Student: The target is a TrmB family transcriptional regulator from Rhodococcus: MSTAEIASALRVILTLKAAHSSLTASEIAGATQLPHGAVLDALQAAERAGMVIRLERRPGRPATRFTTTELVWL

The starting antibody Fv, with heavy (HC) and light (LC) chains each numbered sequentially, is: VH: QVQLVQSGAEVKKPGASVKVSCKASGYTFTNSAIHWVRQAPGQGLEWMGYIYPKDGKANYHQNFKDRVTMTRDTSISTAYMELSRLRSDDTAVYYCARMPDAGGESFVFAPWGQGTTVTVSS VL: DIVMSQSPSSLSASVGDRVTITCKSSQSLFLPFVGVSFLAWYQQKPGKSPKLLIYWASTRASGVPDRFSGSGSGTDFTLTISSLQPEDFATYYCQQMYSKPTFGQGTKLEIK

A model of the two together, with the target as the first chain:
């Protein structure tokens, strides 16, 4: 990953941690001011690393939501 | 140019309190955590805690949590660290440091303030 | 807290020398999600605040001369100065940001 990609990915995780709830990719993009594609790439990498949980869709929630696992204080 | 400017040196007696200020310029103050680190004479660096200026929430190292209060005033882009019940071994240079929240240099301290010398003597 | 151990505590060297300073952490600083270790190196001259040299173990900070390099991953890290200059005599600290920040005890680099 480039330095800019690493910084963006860490910002996505910090945003999820600060939310204390699940967020959609669009909500994360709005909060971070990152491109939607960059947010999705970061979420996929974090999910592979076990740092993010992808939540299944539920009735009344059309967009996929994400929450963090326990992280170092980052 | 990003800059942190701290208040001047302090001389205190044991049992007193000190409040050090750290004025930020050159960036959006609410977007970066401000950390506090001290250095006793001839010694290494000791992390004390941080404040996130957007919401004013602070997190303190266990060794200081009963004696330290970190606050900010967003209207003047200034962070504060107050240490109470001072002891002689609190004599140190106290630094504020910015933790950048975006860009390449993240999760590090850049820049640091110039330091504030606090001397505690009877 | 994560304990950071530097070696040596001090050393004397001459201008033009190659210098190596090591830092060991009590646990891994590697974050697989981003593929970097959260280890920084700072330079501090007497009476001055610390200056960032290296972050994420091996990335040089802006404006830092290329004679400074960082290496290592996980628990074992090295700062190398390839050809010492007069302005490089200082104390050097490693620092982790994987959790609550902690610093190595410092390495004082003196002129021989």
């Amino acid at each position: 990953m480039s330095t800019a990609e690493i910084a963006s990915a860490l910002r996505v995780i910090l945003t999820l941690k600060a939310a204390h709830s699940s967020l959609t990719a669009s909500e994360i993009a709005g909060a971070t001011q990152l491109p939607h594609g960059a947010v999705l790439d970061a979420l996929q990498a974090a999910e592979r690393a076990g740092m993010v949980i992808r939540l299944e869709r539920r009735p009344g929630r059309p967009a996929t939501r994400f929450t963090t696992t326990e992280l170092v204080w980052l | 140019q990003v800059q942190l400017v701290q208040s001047g040196a302090e001389v205190k007696k044991p049992g007193a309190s000190v409040k050090v200020s750290c004025k930020a310029s050159g960036y959006t103050f609410t977007n970066s955590a401000i950390h506090w680190v001290r250095q006793a004479p001839g010694q290494g660096l000791e992390w004390m805690g941080y404040i996130y200026p957007k919401d004013g929430k602070a997190n303190y190292h266990q060794n200081f949590k009963d004696r330290v209060t970190m606050t900010r005033d967003t209207s003047i882009s200034t962070a504060y660290m107050e240490l109470s019940r001072l002891r002689s071994d609190d004599t140190a240079v106290y630094y504020c440091a910015r933790m950048p929240d975006a860009g390449g240099e993240s999760f590090v301290f850049a820049p640091w303030g110039q330091g504030t010398t606090v001397t505690v003597s009877s | 807290d994560i304990v950071m151990s530097q070696s040596p505590s001090s050393l004397s060297a001459s201008v033009g020398d190659r210098v190596t300073i090591t830092c060991k952490s009590s646990q891994s600083l590697f974050l697989p999600f981003v593929g970097v270790s959260f280890l920084a190196w700072y330079q501090q001259k007497p009476g001055k605040s610390p200056k960032l040299l290296i972050y994420w173990a091996s990335t040089r900070a802006s404006g830092v001369p290329d004679r400074f390099s960082g290496s290592g991953s996980g628990t074992d890290f090295t700062l190398t100065i390839s050809s010492l200059q007069p302005e490089d005599f200082a104390t050097y600290y490693c620092q982790q940001m994987y959790s609550k920040p902690t610093f190595g005890q410092g390495t004082k680099l003196e002129i021989k």

Tutor: Every structure and binding outcome here is a prediction, with no measurement behind it.

Student: Should I worry that HC D101Y/F107H with LC L31T might wreck binding?

Tutor: Yes, binding is predicted to worsen. In the starting design, our incumbent, HC F107 rests against target L10, L14 and L74, LC L31 meets target M51, and HC D101 grazes target R11. The mutant cannot be placed reliably on the target. Lost hydrophobic packing is a plausible cause, but no single swap can be blamed.

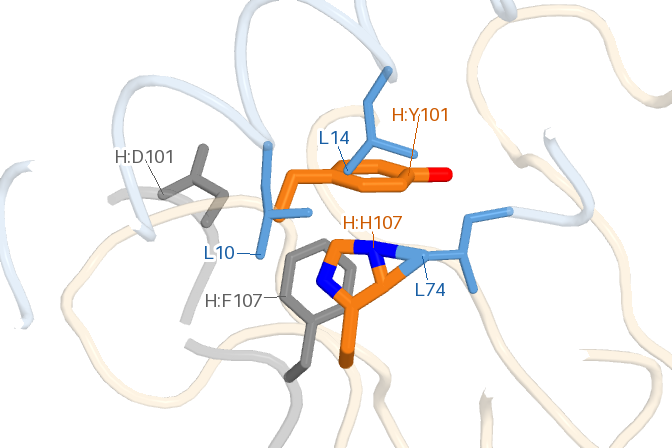
HC F107H/D101Y is shown near target L10, L14 and L74, with old side chains gray, new ones orange and target residues blue. Here and below, any dashes link polar atoms that lie close in one sampled model; some don't hold up in repeat predictions, and the text doesn't count them.

Student: Rank LC L31R against the incumbent: which binds more strongly?

Tutor: The incumbent, by prediction. This CDR-L1 leucine lies against target M51, and with arginine no dependable complex emerges. A long, charged side chain probably makes a poor partner for the nonpolar methionine.

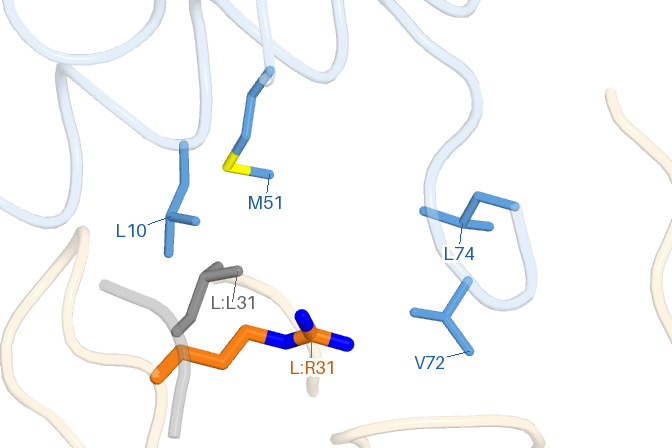
LC L31R is shown with target L10, M51, V72 and L74.

Student: Is HC F107T likely to gain or lose affinity?

Tutor: It is expected to lose affinity. The CDR-H3 phenylalanine bridges target L10, L14 and L74, whereas the mutant has no convincing bound position. Threonine is presumably too small and polar to cover those leucines. Since this swap comes alone, it shows that the position matters in its own right.

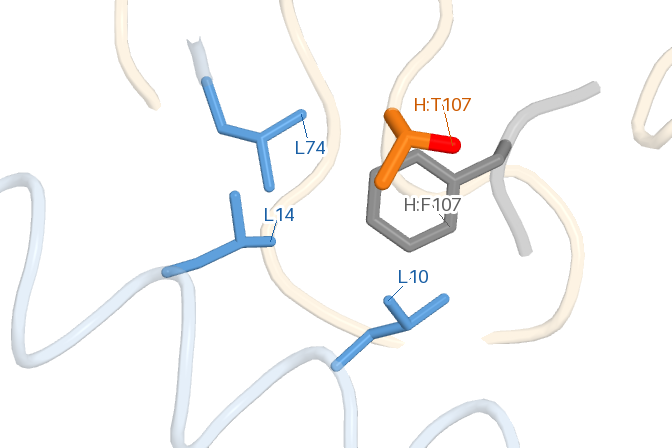
HC F107T is shown with target L10, L14 and L74.

Student: Does LC V34T do anything to binding at all?

Tutor: Yes, it weakens predicted binding. The valine, in CDR-L1, sits against target I6 and L10, and the mutant's placement is uncertain. Threonine has nearly the same shape but trades a methyl for a hydroxyl, which suggests that this greasy spot penalizes even a little polarity.

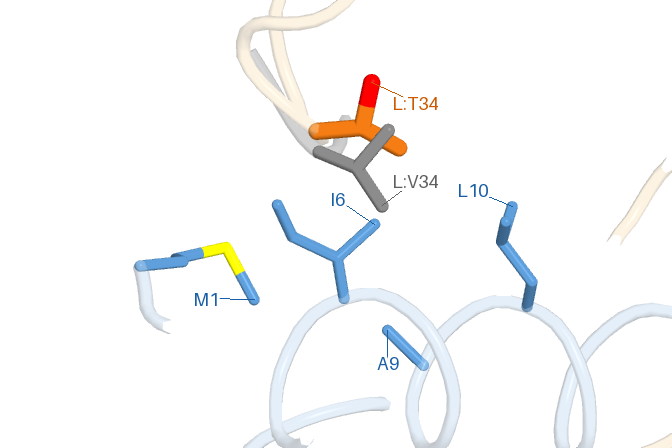
LC V34T is shown with target M1, I6, A9 and L10.

Student: I'm worried LC F33A might hurt binding. Should I be?

Tutor: Yes, the computed binding is worse. This CDR-L1 ring spans target A9, I13, A45, A46 and M51, and with alanine no trustworthy pose is found. The target's small alanines leave room for a bulky partner. A lone methyl probably leaves that space empty, with no other swap to compensate.

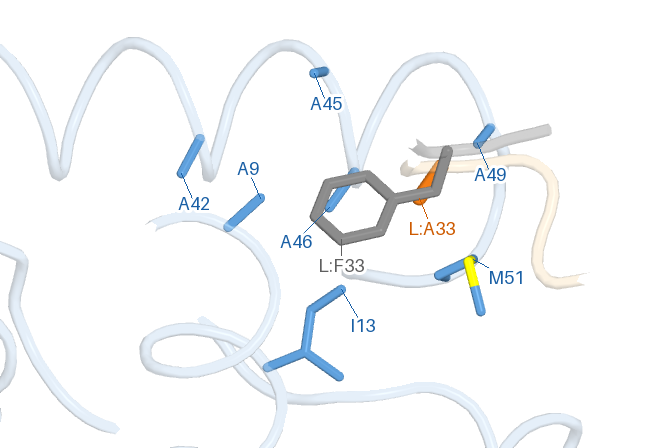
LC F33A is shown with target residues including A9, I13, A45, A46 and M51.

Student: Which binds more strongly, LC F33P/M97I/Y98R or the incumbent?

Tutor: Neither; they look equivalent in the predictions, so the incumbent stays. LC P33 gives up the ring's contacts and lies against target R48 and A49. In CDR-L3, I97 packs against target W73 and hydrogen-bonds to it through its own backbone, where methionine only skims W73 and L74. LC R98 remains marginal, like the tyrosine.

Elsewhere, HC Y50 gains a hydrogen bond to the backbone of target L74, LC L31 reaches target A49, and LC V34 loses target L10. The gains may offset the losses, so this does not show that proline alone is harmless.

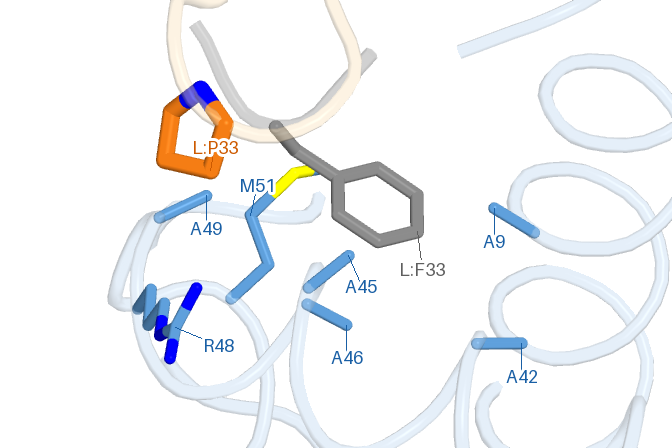
LC F33P is shown with target residues including A45, R48, A49 and M51.

Student: Would LC K100Y gain or lose affinity?

Tutor: Likely neither; predicted affinity holds, and the swap is not kept. The CDR-L3 lysine brushes target W73, while tyrosine settles against it. Two aromatic rings are a reasonable match, yet the closer contact brings no clear advantage.

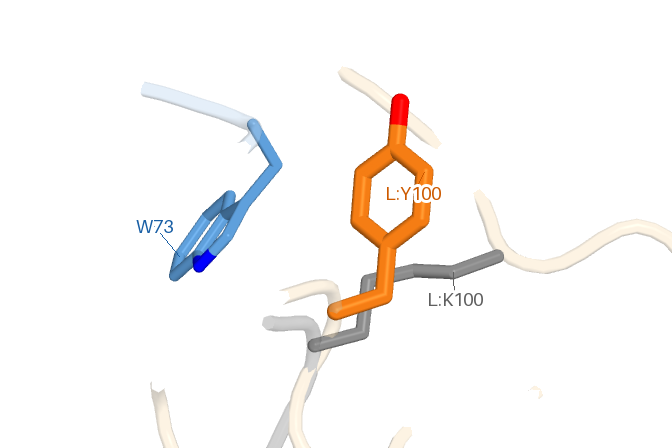
LC K100Y is shown with target W73.

Student: Does LC F33R change binding?

Tutor: Yes, it is predicted to weaken it. Phenylalanine covers the nonpolar patch around target I13, A45 and M51, and the arginine mutant has no well-defined binding mode. Bulk alone seems insufficient here, perhaps because burying a charge in that patch is costly.

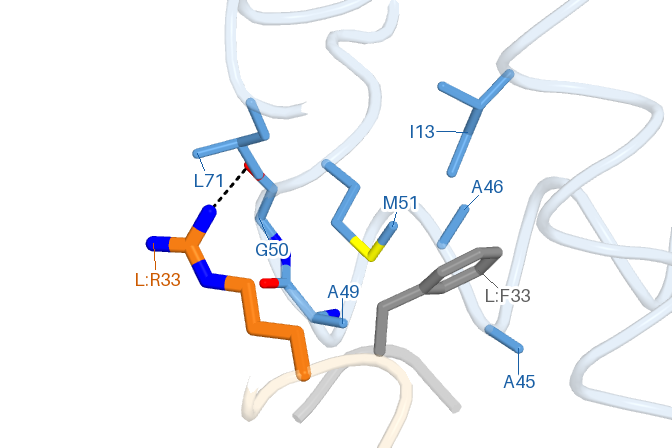
LC F33R is shown with target residues including I13, A45, A46, A49 and M51.

Student: Is there reason to fear that LC W56M harms binding?

Tutor: Yes, binding is expected to suffer. The CDR-L2 tryptophan lies across target T3, I6 and A7 on the first helix. The mutant's pose is too uncertain to read, but a slim, flexible methionine probably cannot replace that broad, rigid surface.

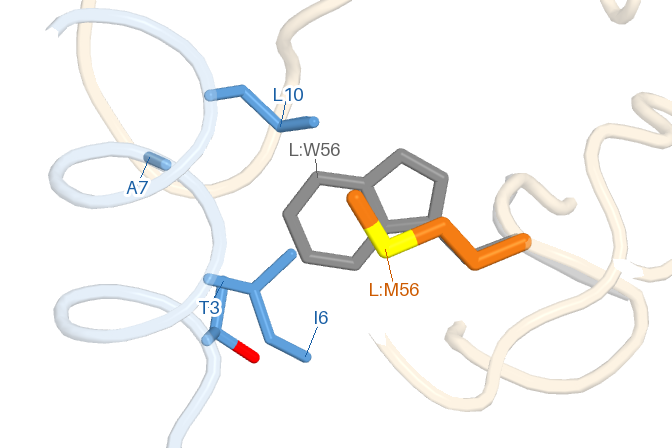
LC W56M, laid onto the incumbent's pose, is shown with target T3, I6, A7 and L10.

Student: How does HC K57R rank against the incumbent?

Tutor: The mutant is predicted to bind more strongly and becomes the incumbent. The CDR-H2 lysine has no consistent partner, whereas arginine leans on target H20 and hydrogen-bonds to the backbone of target L74. Hydrogen bonds also appear from HC Y50 to that backbone and from the backbone of LC M97 to target W73.

Arginine's flat guanidinium group can both pack and donate hydrogen bonds, which may help secure the target's tail. That apparently outweighs having the positive charge of target K17 nearby.

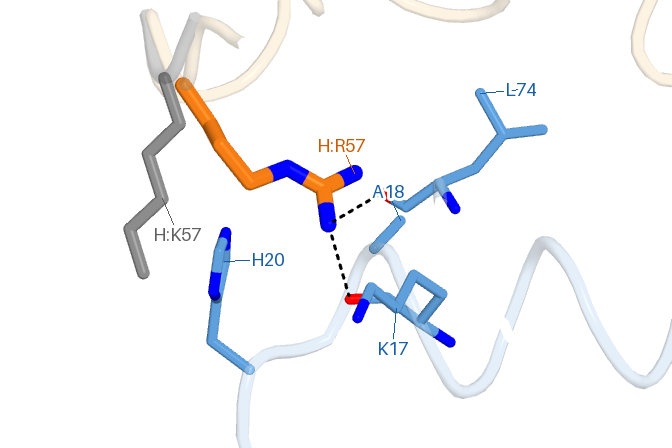
HC K57R is shown with target K17, A18, H20 and L74, the old binder laid onto the new pose.

Student: Assess HC S106V: is affinity likely to rise or fall?

Tutor: It is expected to rise, and this swap joins HC K57R in the incumbent. The CDR-H3 serine hardly reaches target L10. Valine nestles against target A7, L10 and R11, and the backbone of HC D101 gains a hydrogen bond to target R11. A branched, nonpolar side chain plausibly suits this largely hydrophobic helix face better than a small hydroxyl does.

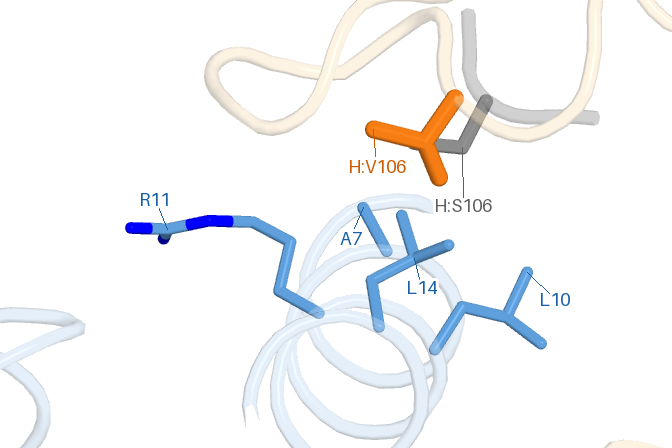
HC S106V is shown with target A7, L10, R11 and L14.

Student: Does LC P32S have any effect on binding?

Tutor: Not really; it is computed to be neutral, so the incumbent stands. The proline makes no lasting contact, and serine only grazes target A49. This CDR-L1 position seems to contribute little, though both its neighbours engage the target.

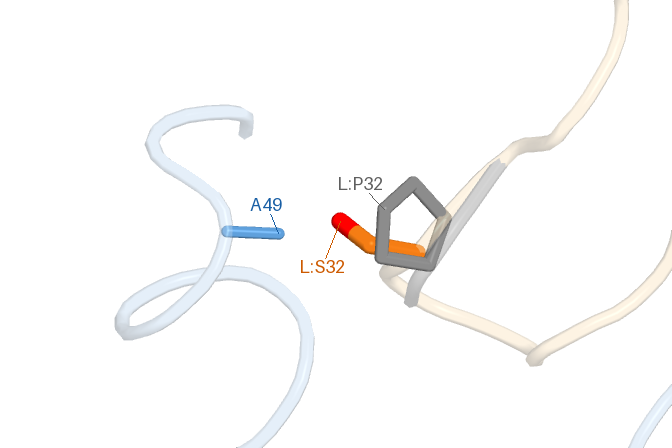
LC P32S is shown with target A49.

Student: Should I be concerned about LC F38Y?

Tutor: Yes, modelled binding gets worse. Both rings press against target L10, so the contacts do not explain the drop. One possibility is that the added hydroxyl is partly buried without a good partner.

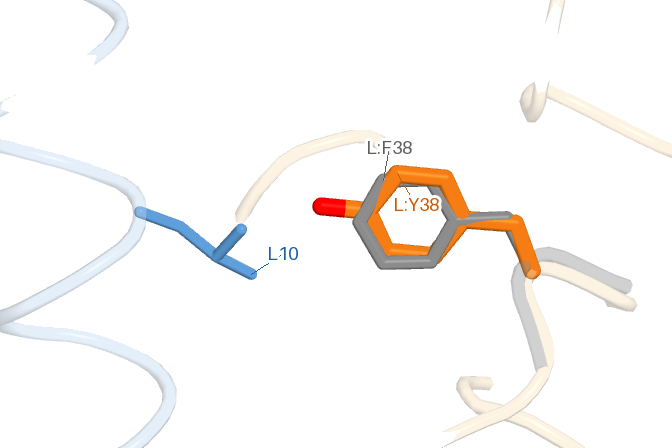
LC F38Y is shown with target L10.

Student: Rank HC N59D/D101F with LC W56M against the incumbent.

Tutor: The incumbent is predicted to bind far more strongly. There, HC N59 skims target W73 and L74, the backbone of HC D101 hydrogen-bonds to target R11, and LC W56 covers target T3, I6, A7 and L10. The mutant yields no credible complex. LC W56M is unfavorable alone in the starting design and probably contributes, but the share of each HC swap is unknown.

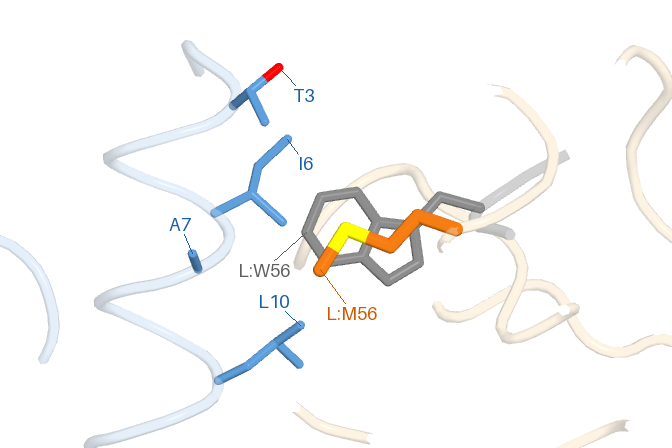
LC W56M is shown with target T3, I6, A7 and L10.

Student: Is HC A33Y/A102T with LC P32S likely to gain or lose affinity?

Tutor: A large gain is predicted, and all three swaps enter the incumbent. In CDR-H1, alanine has no stable contact, while tyrosine reaches target L74. HC T102 only brushes target R11, as the alanine does, and LC S32 again grazes target A49. HC D101 and V106 both gain packing against target L14, giving up their hydrogen bond and packing, respectively, with target R11.

An aromatic ring against the terminal leucine is an appealing explanation, particularly as LC P32S is neutral alone. Still, no mutant separates HC A33Y from A102T, so the credit belongs to the combination.

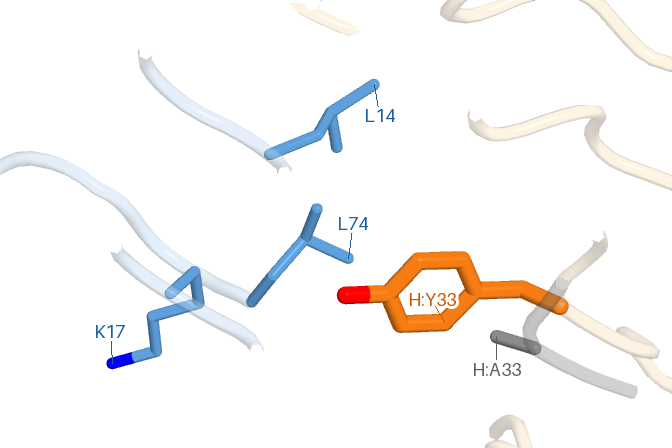
HC A33Y is shown with target L14, K17 and L74.

Student: Which design is best overall?

Tutor: The one carrying HC A33Y/K57R/A102T/S106V and LC P32S. It has a confidently modelled interface and is predicted to bind far better than the start: VH: QVQLVQSGAEVKKPGASVKVSCKASGYTFTNSYIHWVRQAPGQGLEWMGYIYPKDGRANYHQNFKDRVTMTRDTSISTAYMELSRLRSDDTAVYYCARMPDTGGEVFVFAPWGQGTTVTVSS VL: DIVMSQSPSSLSASVGDRVTITCKSSQSLFLSFVGVSFLAWYQQKPGKSPKLLIYWASTRASGVPDRFSGSGSGTDFTLTISSLQPEDFATYYCQQMYSKPTFGQGTKLEIK

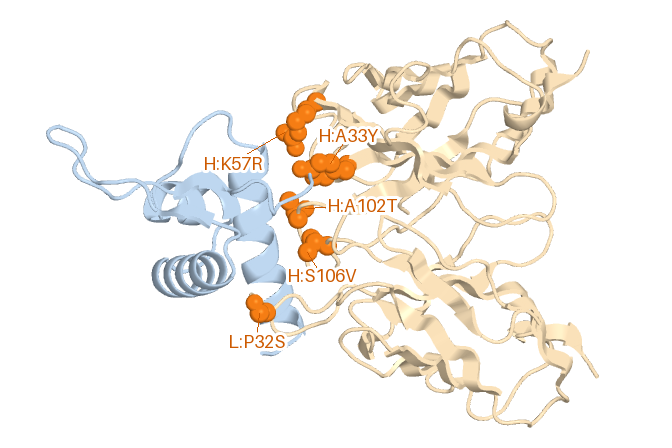
The whole final complex is shown with the target pale blue, the binder pale orange and the side chains that differ from the start as orange spheres.

Student: So what does this target want from a binder?

Tutor: The predictions favor broad nonpolar coverage of its helices. That means large rings at LC F33 for the patch around target I13 and M51, at LC W56 for target T3, I6 and A7, and at HC F107 for target L10, L14 and L74. Around them, they favor hydrophobic side chains at LC L31, V34 and F38 and at HC V106.

They also favor holding the target's tail, W73 and L74, through packing from HC Y33 and Y50 and hydrogen bonds from HC Y50 and the LC M97 backbone. Arginine is preferred to lysine at HC 57, though it is not among the final model's main contacts.

They argue against shrinking the large rings without compensation, placing a positive charge at LC 31 or 33, and adding a hydroxyl at LC 34 or 38.